The target was the radical SAM core domain of biotin synthase from Geobacter metallireducens.

Target sequence: FLGNGVDLCSIINAKSGRCPENCAFCAQSAHHTTNAPIYPLVDEDKLVACAKEAEAAGSRCYGIITSGTTIKKGEELDRICRAVRRIRETTSIAPSCSLGIIDHETAVTLREAGVETYHHNLETSRSFFPHICTTHDYEEDVETVRVAKQAGLTICCGGIFGLGETAAQRVELAMTLRELDVDSVPLNFLNPIEGTRLAGSKLISPLECLKTIALFRLILPTKKIAVCGGR

Starting minibinder sequence: SRRIEVFNIPEDPNSVALLFRDDDGRLRLAIARRDGLEVTIREVTDPDVIARYAELAETAEPRTRIR

Co-folded model of the target and the binder:
């Protein structure tokens, strides 16, 4: 998630739908009934054209976002990397990716193609995560962040609040992000999505949002904190 | 705007300043202090102090701001 930036950032939802994960907050989950559109990875030409449109509109960064647990090595990864190389050759816009869980080899491949930033949220604390997702282990998300950082990618990694987590669990998440040495931390405050397990959840109060923002700033005093979709 | 600007307070590393606009668009300032797992918030109403933080927000680090 890219919040209220002076750097105008555009995204393309390059692949959408049918995620096998059961994350409680996600409209893309195959376990939830939502109105999210479904389509396979878009063509290389579309990825490049949208980057050029984003640059012409004044955006400085461009995010390639896919649904699903991970991107397929081979066909899908190669297409994305070819598109990124063309974007780097034909524009000044900074490419970034959010492709789900990746390993070291994939992270290096993305960096060598010219991807600057990898977006991968942990969403919540290690201790609370099993309450919102039971189809993969939290440590797979942590390892994605770690290998992406080791490959030289700038890391954008944050979370969602108001899921039912405790104040101690918010501290736990902030400490995990500090340990991983992530570069920027988007903070999202839950807006329940109809058709997910969290539909009907209560909105976090403005006071509680301010407290959470302050907490993350105090624990991560040198990191970029971005507040996303605030009320 | 829905922006919240967060400032470190060098003299008090356990506190941060939060500059934000309320629903009426008025600029407001709060000081948040951490004590263990709890964060307490105190509003600052002194307009000279609010103005100083507003100036800092305009000259702060390069970050994502719409002007």
């Amino acid at each position: 998630f890219l919040g209220n930036g002076v750097d105008l950032c555009s995204i393309i939802n390059a692949k959408s739908g049918r995620c096998p994960e059961n994350c409680a907050f996600c409209a893309q989950s195959a376990h939830h009934t939502t109105n999210a559109p479904i389509y396979p990875l878009v063509d290389e030409d579309k990825l490049v054209a949208c980057a050029k449109e984003a640059e012409a509109a004044g955006s400085r960064c461009y995010g390639i976002i896919t649904s699903g647990t991970t991107i397929k090595k081979g066909e899908e990864l190669d297409r994305i990397c070819r598109a990124v190389r063309r974007i780097r050759e034909t524009t000044s816009i900074a490419p970034s990716c959010s492709l789900g869980i990746i390993d070291h080899e994939t992270a290096v491949t993305l960096r060598e193609a010219g991807v600057e930033t990898y977006h991968h949220n942990l969403e919540t604390s290690r201790s609370f995560f099993p309450h919102i997702c039971t189809t993969h282990d939290y440590e797979e998300d942590v390892e994605t962040v770690r290998v992406a950082k080791q490959a030289g990618l700038t890391i954008c990694c944050g979370g969602i609040f108001g899921l039912g987590e405790t104040a101690a669990q918010r501290v736990e998440l902030a400490m995990t992000l500090r340990e991983l040495d992530v570069d920027s931390v988007p903070l999202n405050f839950l807006n329940p999505i109809e058709g997910t397990r969290l539909a009907g959840s209560k909105l976090i109060s403005p006071l509680e949002c301010l407290k959470t923002i302050a907490l993350f700033r105090l624990i991560l005093p040198t990191k970029k904190i971005a507040v996303c979709g605030g009320r | 705007s829905r922006r919240i600007e967060v400032f470190n307070i060098p003299e008090d590393p356990n506190s941060v300043a939060l500059l934000f606009r309320d629903d009426d668009g008025r600029l407001r300032l709060a000081i948040a202090r951490r004590d263990g797992l709890e964060v307490t918030i105190r509003e600052v109403t002194d307009p000279d102090v609010i103005a100083r933080y507003a100036e800092l927000a305009e000259t702060a680090e390069p970050r994502t701001r719409i002007r």

All structures and binding outcomes described here were computed predictions, not measurements.

The first candidate carried Val39Glu. The binder's Val39, in strand 4, lay against the target's helical residues Lys211 and Leu215, and its backbone hydrogen-bonded to Lys211. With this mutation, predicted binding got worse, and the binder could not be placed reliably. Glutamate probably suited the nonpolar surface of leucine and the lysine stem poorly, despite the positive charge nearby.

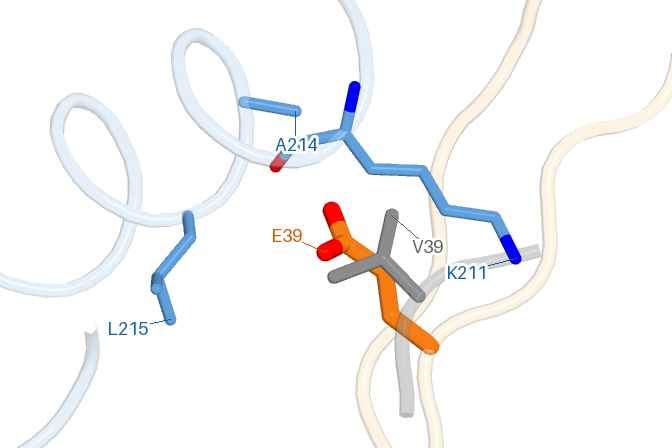
Val39Glu beside target Lys211, Ala214 and Leu215, with the old side chain gray, the new one orange and target residues blue. The close-ups each come from a single predicted structure, whose polar contacts are dashed; the text goes by what most predictions agree on, which may be fewer bonds.

Asn14Val changed a binder loop residue that only grazed the target's Leu218. The mutation had essentially no effect on predicted binding and was not kept. Valine also just brushed Leu218, so its greater hydrophobicity apparently found little use. Elsewhere, binder Arg63 settled against target Arg217 and binder Arg2 approached target Arg231, both pairings of like charges.

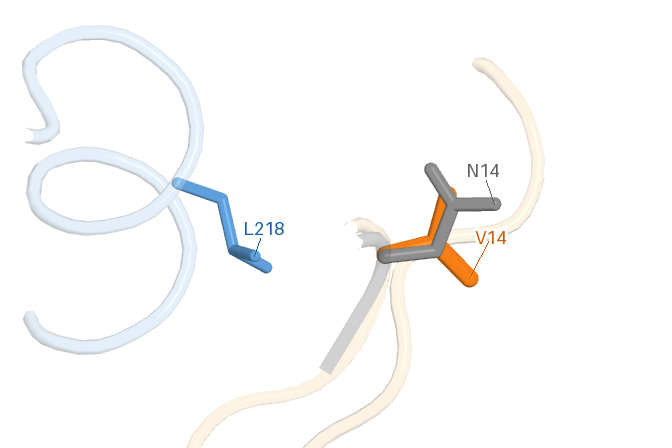
Asn14Val beside target Leu218.

Thr64Ile and Arg65Glu came together in strand 5. The binder's Thr64 had rested on target Gly5 and hydrogen-bonded to its backbone, while Arg65 had no steady partner. Where both mutations were made, predicted affinity slipped. No dependable bound structure emerged to show which was responsible, or why.

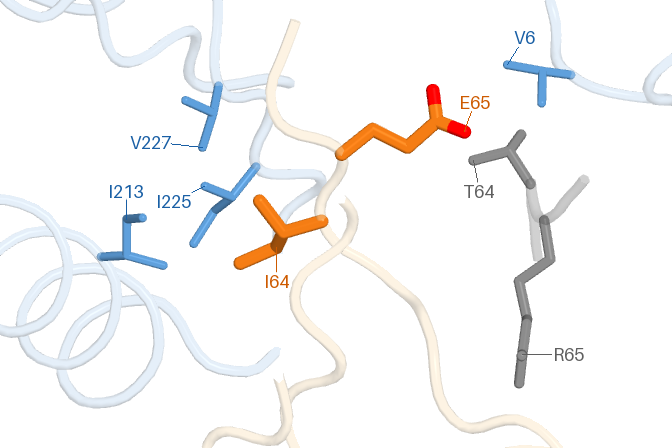
Thr64Ile and Arg65Glu with target Val6, Ile213, Ile225 and Val227, the old binder overlaid on the new pose.

Asn8Val replaced a strand 1 asparagine that hydrogen-bonded to the target's Arg217. When it came to this candidate, modelled binding stayed about where it was, and the starting design remained the best so far. Valine scarcely reached Arg217, and binder Ile4 left target Leu210. Binder Arg2, however, gained packing and a backbone hydrogen bond with target Arg231, which may have compensated despite their like charges.

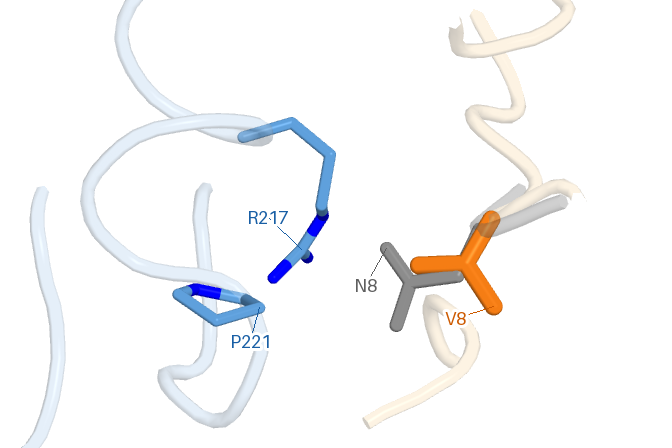
Asn8Val beside target Arg217 and Pro221.

The next candidate combined Asn8Trp, Arg34Thr, Val39Tyr and Thr64Gln. On the target, Asn8 had contacted Arg217, Arg34 had met Ile219, Val39 had covered Lys211 and Leu215, and Thr64 had touched Gly5. Together the mutations weakened predicted binding and left the pose uncertain. The two large aromatic side chains may have been hard to accommodate, but no single change could be blamed.

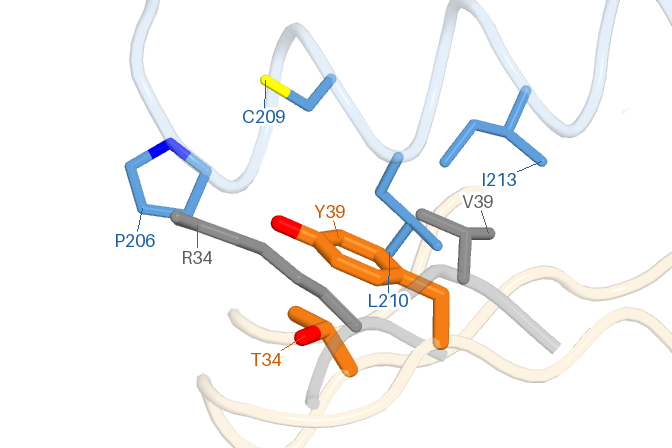
Val39Tyr and Arg34Thr with target Pro206, Cys209, Leu210 and Ile213, the old binder overlaid on the new pose.

Thr64Val with Arg65Glu revisited the threonine on target Gly5 and its unengaged neighbor. With this pair, computed affinity was roughly preserved, and neither mutation was retained. The pose shifted: Val64 lay on target Ile213 and Ile225, while Glu65 met target Phe1, Leu2 and Gly3, hydrogen-bonded to the backbone of the latter two, and paired its own backbone with target Ile225 and Val227. These gains were perhaps offset as binder Ile4 and Val16 lost target Leu210 and Arg217, respectively.

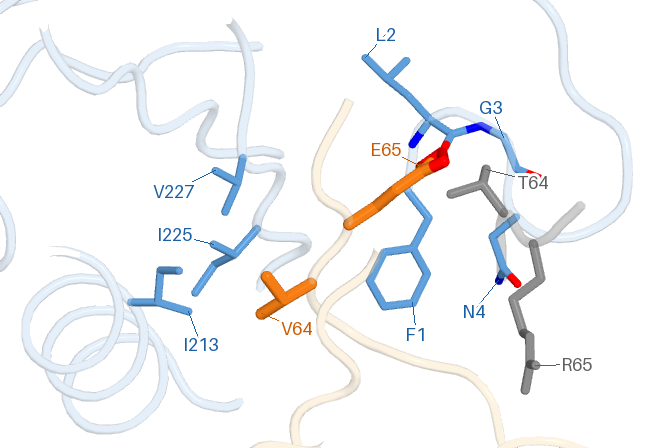
Arg65Glu and Thr64Val with target Phe1, Leu2, Gly3, Asn4, Ile213, Ile225 and Val227, the old binder overlaid on the new pose.

Leu18Met, Arg34Leu, Val39Asp and Arg63Trp were made together. The binder's Leu18 had leaned on target Leu210, Arg34 on Ile219, and Val39 on Lys211 and Leu215, while Arg63 had skimmed the target's Val6. For this combination, predicted binding got worse, with no trustworthy pose. An acid at position 39 was a plausible cause, given Val39Glu, although the aspartate was not tested alone.

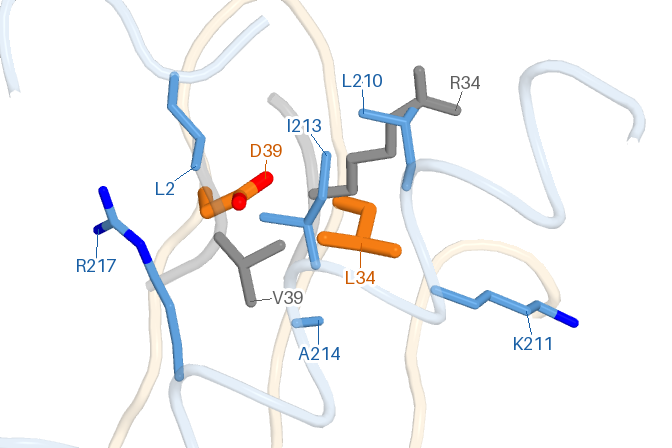
Arg34Leu and Val39Asp with target Leu2, Leu210, Lys211, Ile213, Ala214 and Arg217, the old binder overlaid on the new pose.

Another candidate paired Ala30Leu, at a strand 3 position without steady target contact, with Thr64Ile, at the residue bonded to target Gly5. The pair improved predicted binding, and this became the best design so far.

In a shifted pose, Ile64 nestled against target Ile213, Arg217 and Ile225. Binder Val6 gained target Ile213, and binder Asn8 and Pro62 packed against Arg217, while binder Ile4 and Phe20 left target Leu210 and binder Ile41 left target Leu207. Isoleucine plausibly suited its nonpolar surroundings, yet it had fared worse alongside Arg65Glu. Leu30 still lacked a target partner but may have acted through the binder's fold, so the credit belonged to the pair.

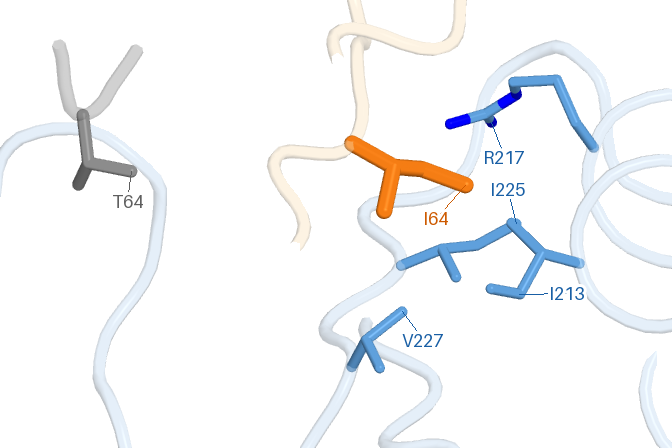
Thr64Ile with target Ile213, Arg217, Ile225 and Val227, the old binder overlaid on the new pose.

On this new background came Leu18Ser and Leu37Trp. Leu18, in binder strand 2, had covered target Leu210, and Leu37 had reached from a loop to the target's helical Ala168 and Val171. Where these mutations were made, predicted affinity fell steeply, and no reliable complex was found. Serine may have removed useful nonpolar packing while tryptophan crowded the helix, but their effects could not be separated.

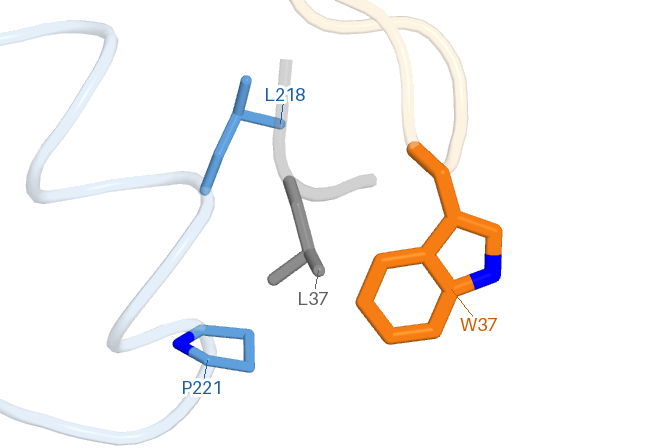
Leu37Trp with target Leu218 and Pro221, the old binder overlaid on the new pose.

Leu37Asp changed only the loop leucine that sat on target Ala168 and Val171. Here, modelled binding got far worse, and the binder had no well-defined placement. Those target side chains offered a carboxylate neither charge nor hydrogen bonds in exchange for lost water, which suggested that the patch needed a nonpolar partner.

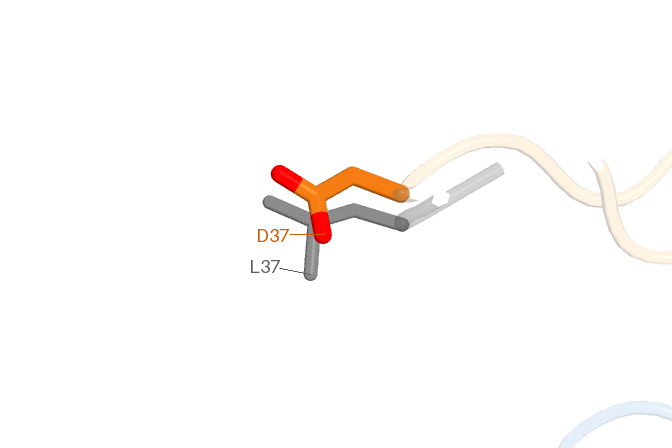
Leu37Asp, with the old binder overlaid on the new pose and no target residue near enough to draw.

Next came Asn8Asp. In the best design so far, Asn8 lay against target Arg217 and Pro221 and hydrogen-bonded to the proline's backbone. The mutation greatly weakened predicted binding, leaving no credible pose. Aspartate lacked the amide that could donate a hydrogen bond to a backbone carbonyl. Since valine had been tolerated, albeit in the earlier pose, a negative charge near that oxygen seemed a likelier cause than the missing bond alone.

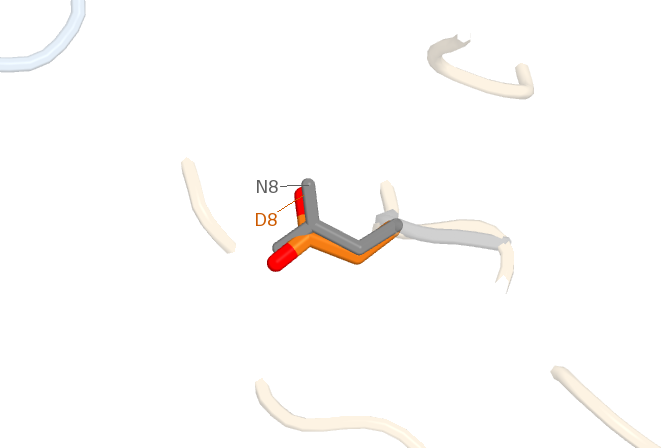
Asn8Asp, with the old binder overlaid on the new pose and no target residue near enough to draw.

Asn14Gly removed the loop side chain that grazed target Leu218. With this mutation, predicted affinity climbed, and Gly14 joined Leu30 and Ile64 in the best design so far. The contacts did not explain the gain, as glycine also only skimmed Leu218. It may have allowed a backbone conformation less comfortable for either asparagine or valine.

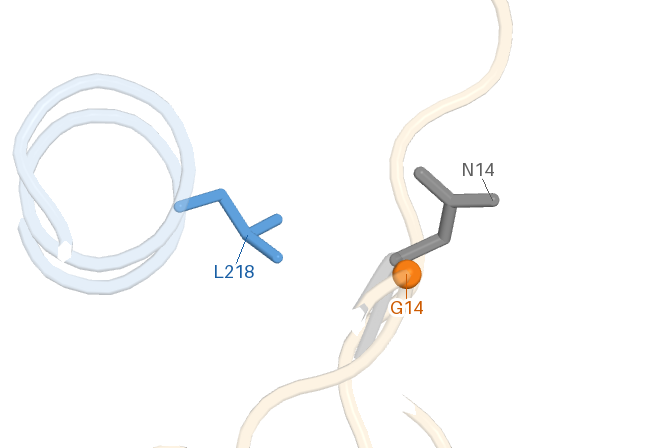
Asn14Gly beside target Leu218.

Arg3Leu and Arg34Phe replaced two binder arginines. Arg3, in a loop, had no lasting target contact, whereas Arg34, in strand 3, now rested on target Leu215. When it came to this pair, computed binding got far worse, and the pose became unreliable. A rigid ring may have fitted poorly where a flexible chain had lain, or the loss of two positive charges may have mattered.

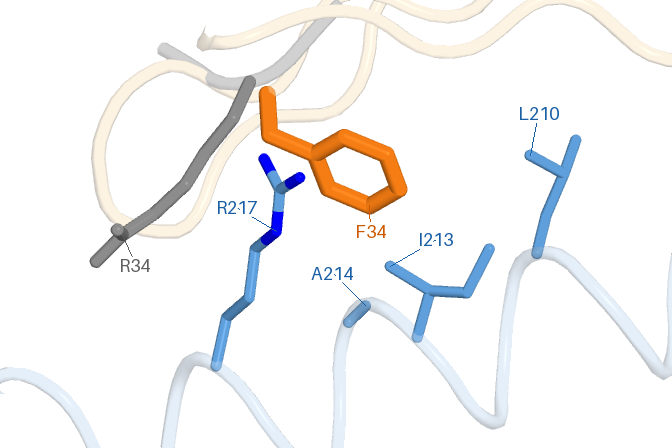
Arg34Phe with target Leu210, Ile213, Ala214 and Arg217, the old binder overlaid on the new pose.

Leu37Trp and Val39Tyr followed. Leu37 had contacted target Ala168 and Val171, and Val39 had contacted target Lys211 and Leu215. The mutations sharply weakened predicted binding, and no convincing pose remained. Each had already appeared in a losing combination, suggesting limited room for aromatic rings along these helices, although neither was tried alone.

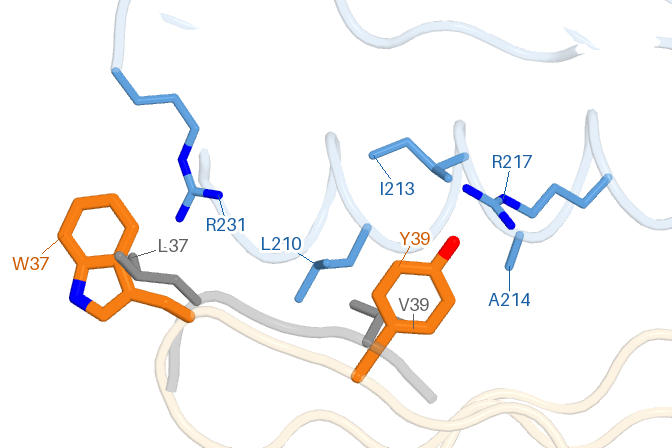
Val39Tyr and Leu37Trp with target Leu210, Ile213, Ala214, Arg217 and Arg231, the old binder overlaid on the new pose.

The next candidate brought together Glu5Ile, Leu37Val, Ile41Leu and Arg65Glu. Binder Leu37 had touched target Ala168 and Val171, and Ile41, in strand 4, had touched target Lys211; Glu5 and Arg65 had no steady partners. Where these mutations were made, predicted affinity climbed substantially, and all four were carried forward.

Val37 kept both helix contacts and added target Ala167, perhaps because a shorter branched side chain let the loop sit closer. Leu41 stayed on Lys211, while Ile5 and Glu65 made no steady target contact, though isoleucine may have stabilized strand 1. No mutation could be credited individually. Glu65 now coexisted with Ile64, a pairing that had lost on the starting design, so its effect apparently depended on the surrounding sequence.

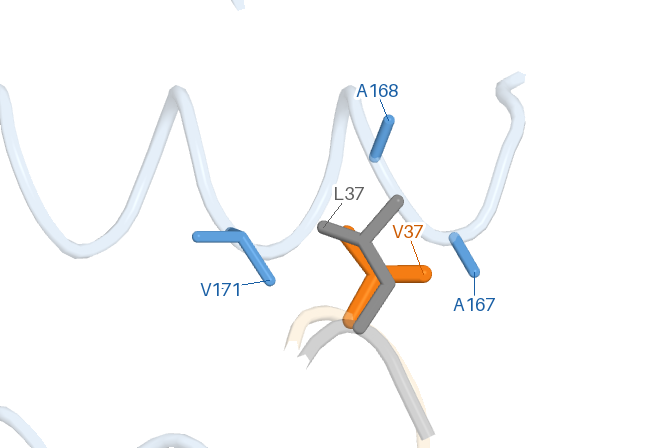
Leu37Val beside target Ala167, Ala168 and Val171.

Ile66Val shortened a strand 5 side chain lying on target Ile213 and Val227. For this mutation, modelled binding stayed about where it was, and isoleucine was retained. Valine reached both residues, suggesting that the extra carbon was dispensable. Binder Glu58 also picked up target Leu2, without evident benefit.

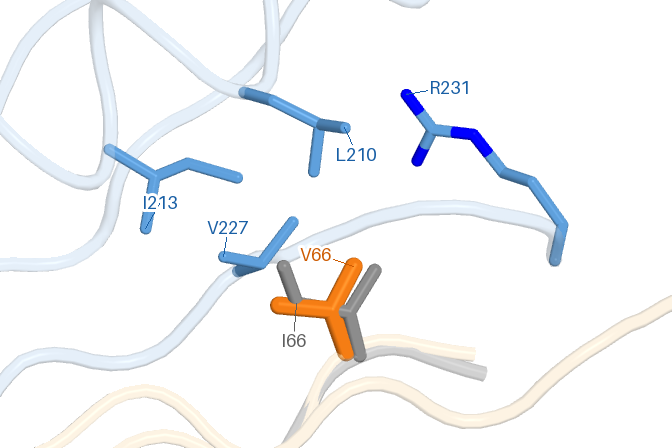
Ile66Val beside target Leu210, Ile213, Val227 and Arg231.

Val16Ala was paired with Asp35Glu. Val16, in binder strand 2, had met target Arg217 and Leu218, while Asp35, in strand 3, had no regular partner. The pair had little effect on predicted binding and was not adopted. Ala16 held only Leu218, Glu35 remained unengaged, and binder Val39 lost its backbone hydrogen bond to target Lys211. Neither lost interaction appeared essential in this design.

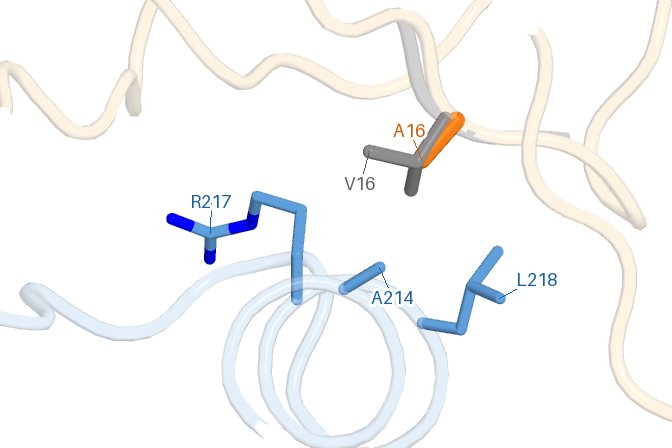
Val16Ala beside target Ala214, Arg217 and Leu218.

Ala32Phe and Ile66Phe changed a strand 3 alanine that lightly touched target Ala214 and Leu218, and the isoleucine on target Ile213 and Val227. With both mutations, predicted affinity dropped sharply, and the binder could no longer be positioned with confidence. Either ring may have been too bulky for the space between the binder's strands and the target.

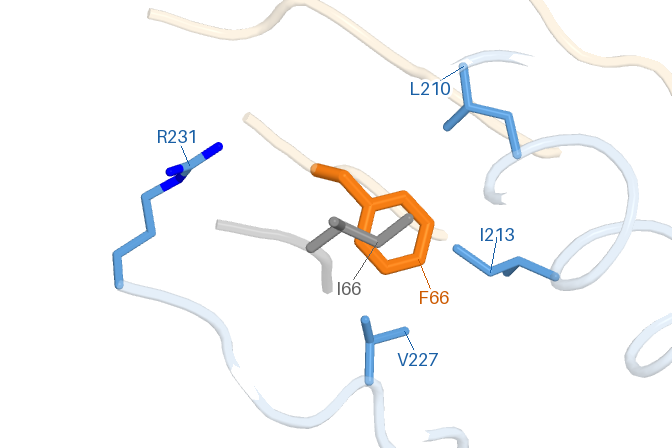
Ile66Phe with target Leu210, Ile213, Val227 and Arg231.

The best design overall carried Glu5Ile, Asn14Gly, Ala30Leu, Leu37Val, Ile41Leu, Thr64Ile and Arg65Glu. It was predicted to bind far better than the start, with a confidently modelled interface.

Final sequence: SRRIIVFNIPEDPGSVALLFRDDDGRLRLLIARRDGVEVTLREVTDPDVIARYAELAETAEPRIEIR

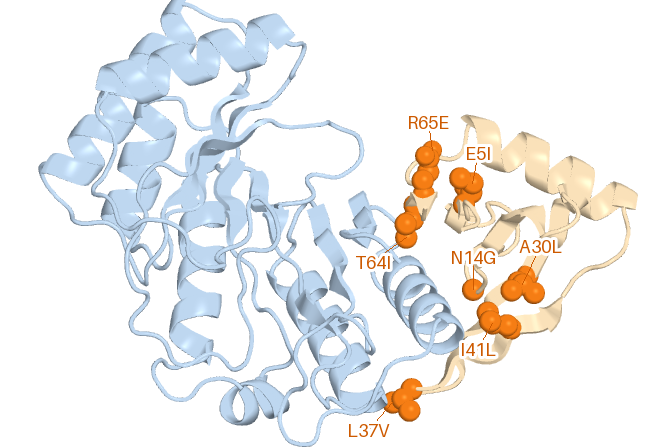
The whole final complex, with the target pale blue, the binder pale orange and side chains that differ from the start as orange spheres.

For this target, the predictions favored small and medium aliphatic side chains laid along the helix from Leu210 to Ile219 and its neighbors. At one end, binder Val37 covered target Ala167, Ala168 and Val171, Val39 met Lys211 and Leu215, and Leu41 also met Lys211. In the middle, binder Ile4 and Leu18 lay on target Leu210, while binder Val6 and Val16 spanned Ile213, Arg217 and Leu218. At the other end, binder Pro62 met target Arg217, Thr222 and Lys223, and binder Ile64 and Ile66 covered Ile213, Ile225 and Val227. Valine was tolerated at binder position 66, and alanine at 16.

The predictions also favored an uncharged residue at binder position 8 and glycine at 14, and every candidate that replaced Arg34, which ended up against target Leu215 and Ile219, fared worse. The clearest things to avoid were acidic side chains at binder positions 8, 37 and 39, even with a target arginine or lysine nearby. Large aromatic residues at the interface were also disfavored, although that evidence came only from combined mutations.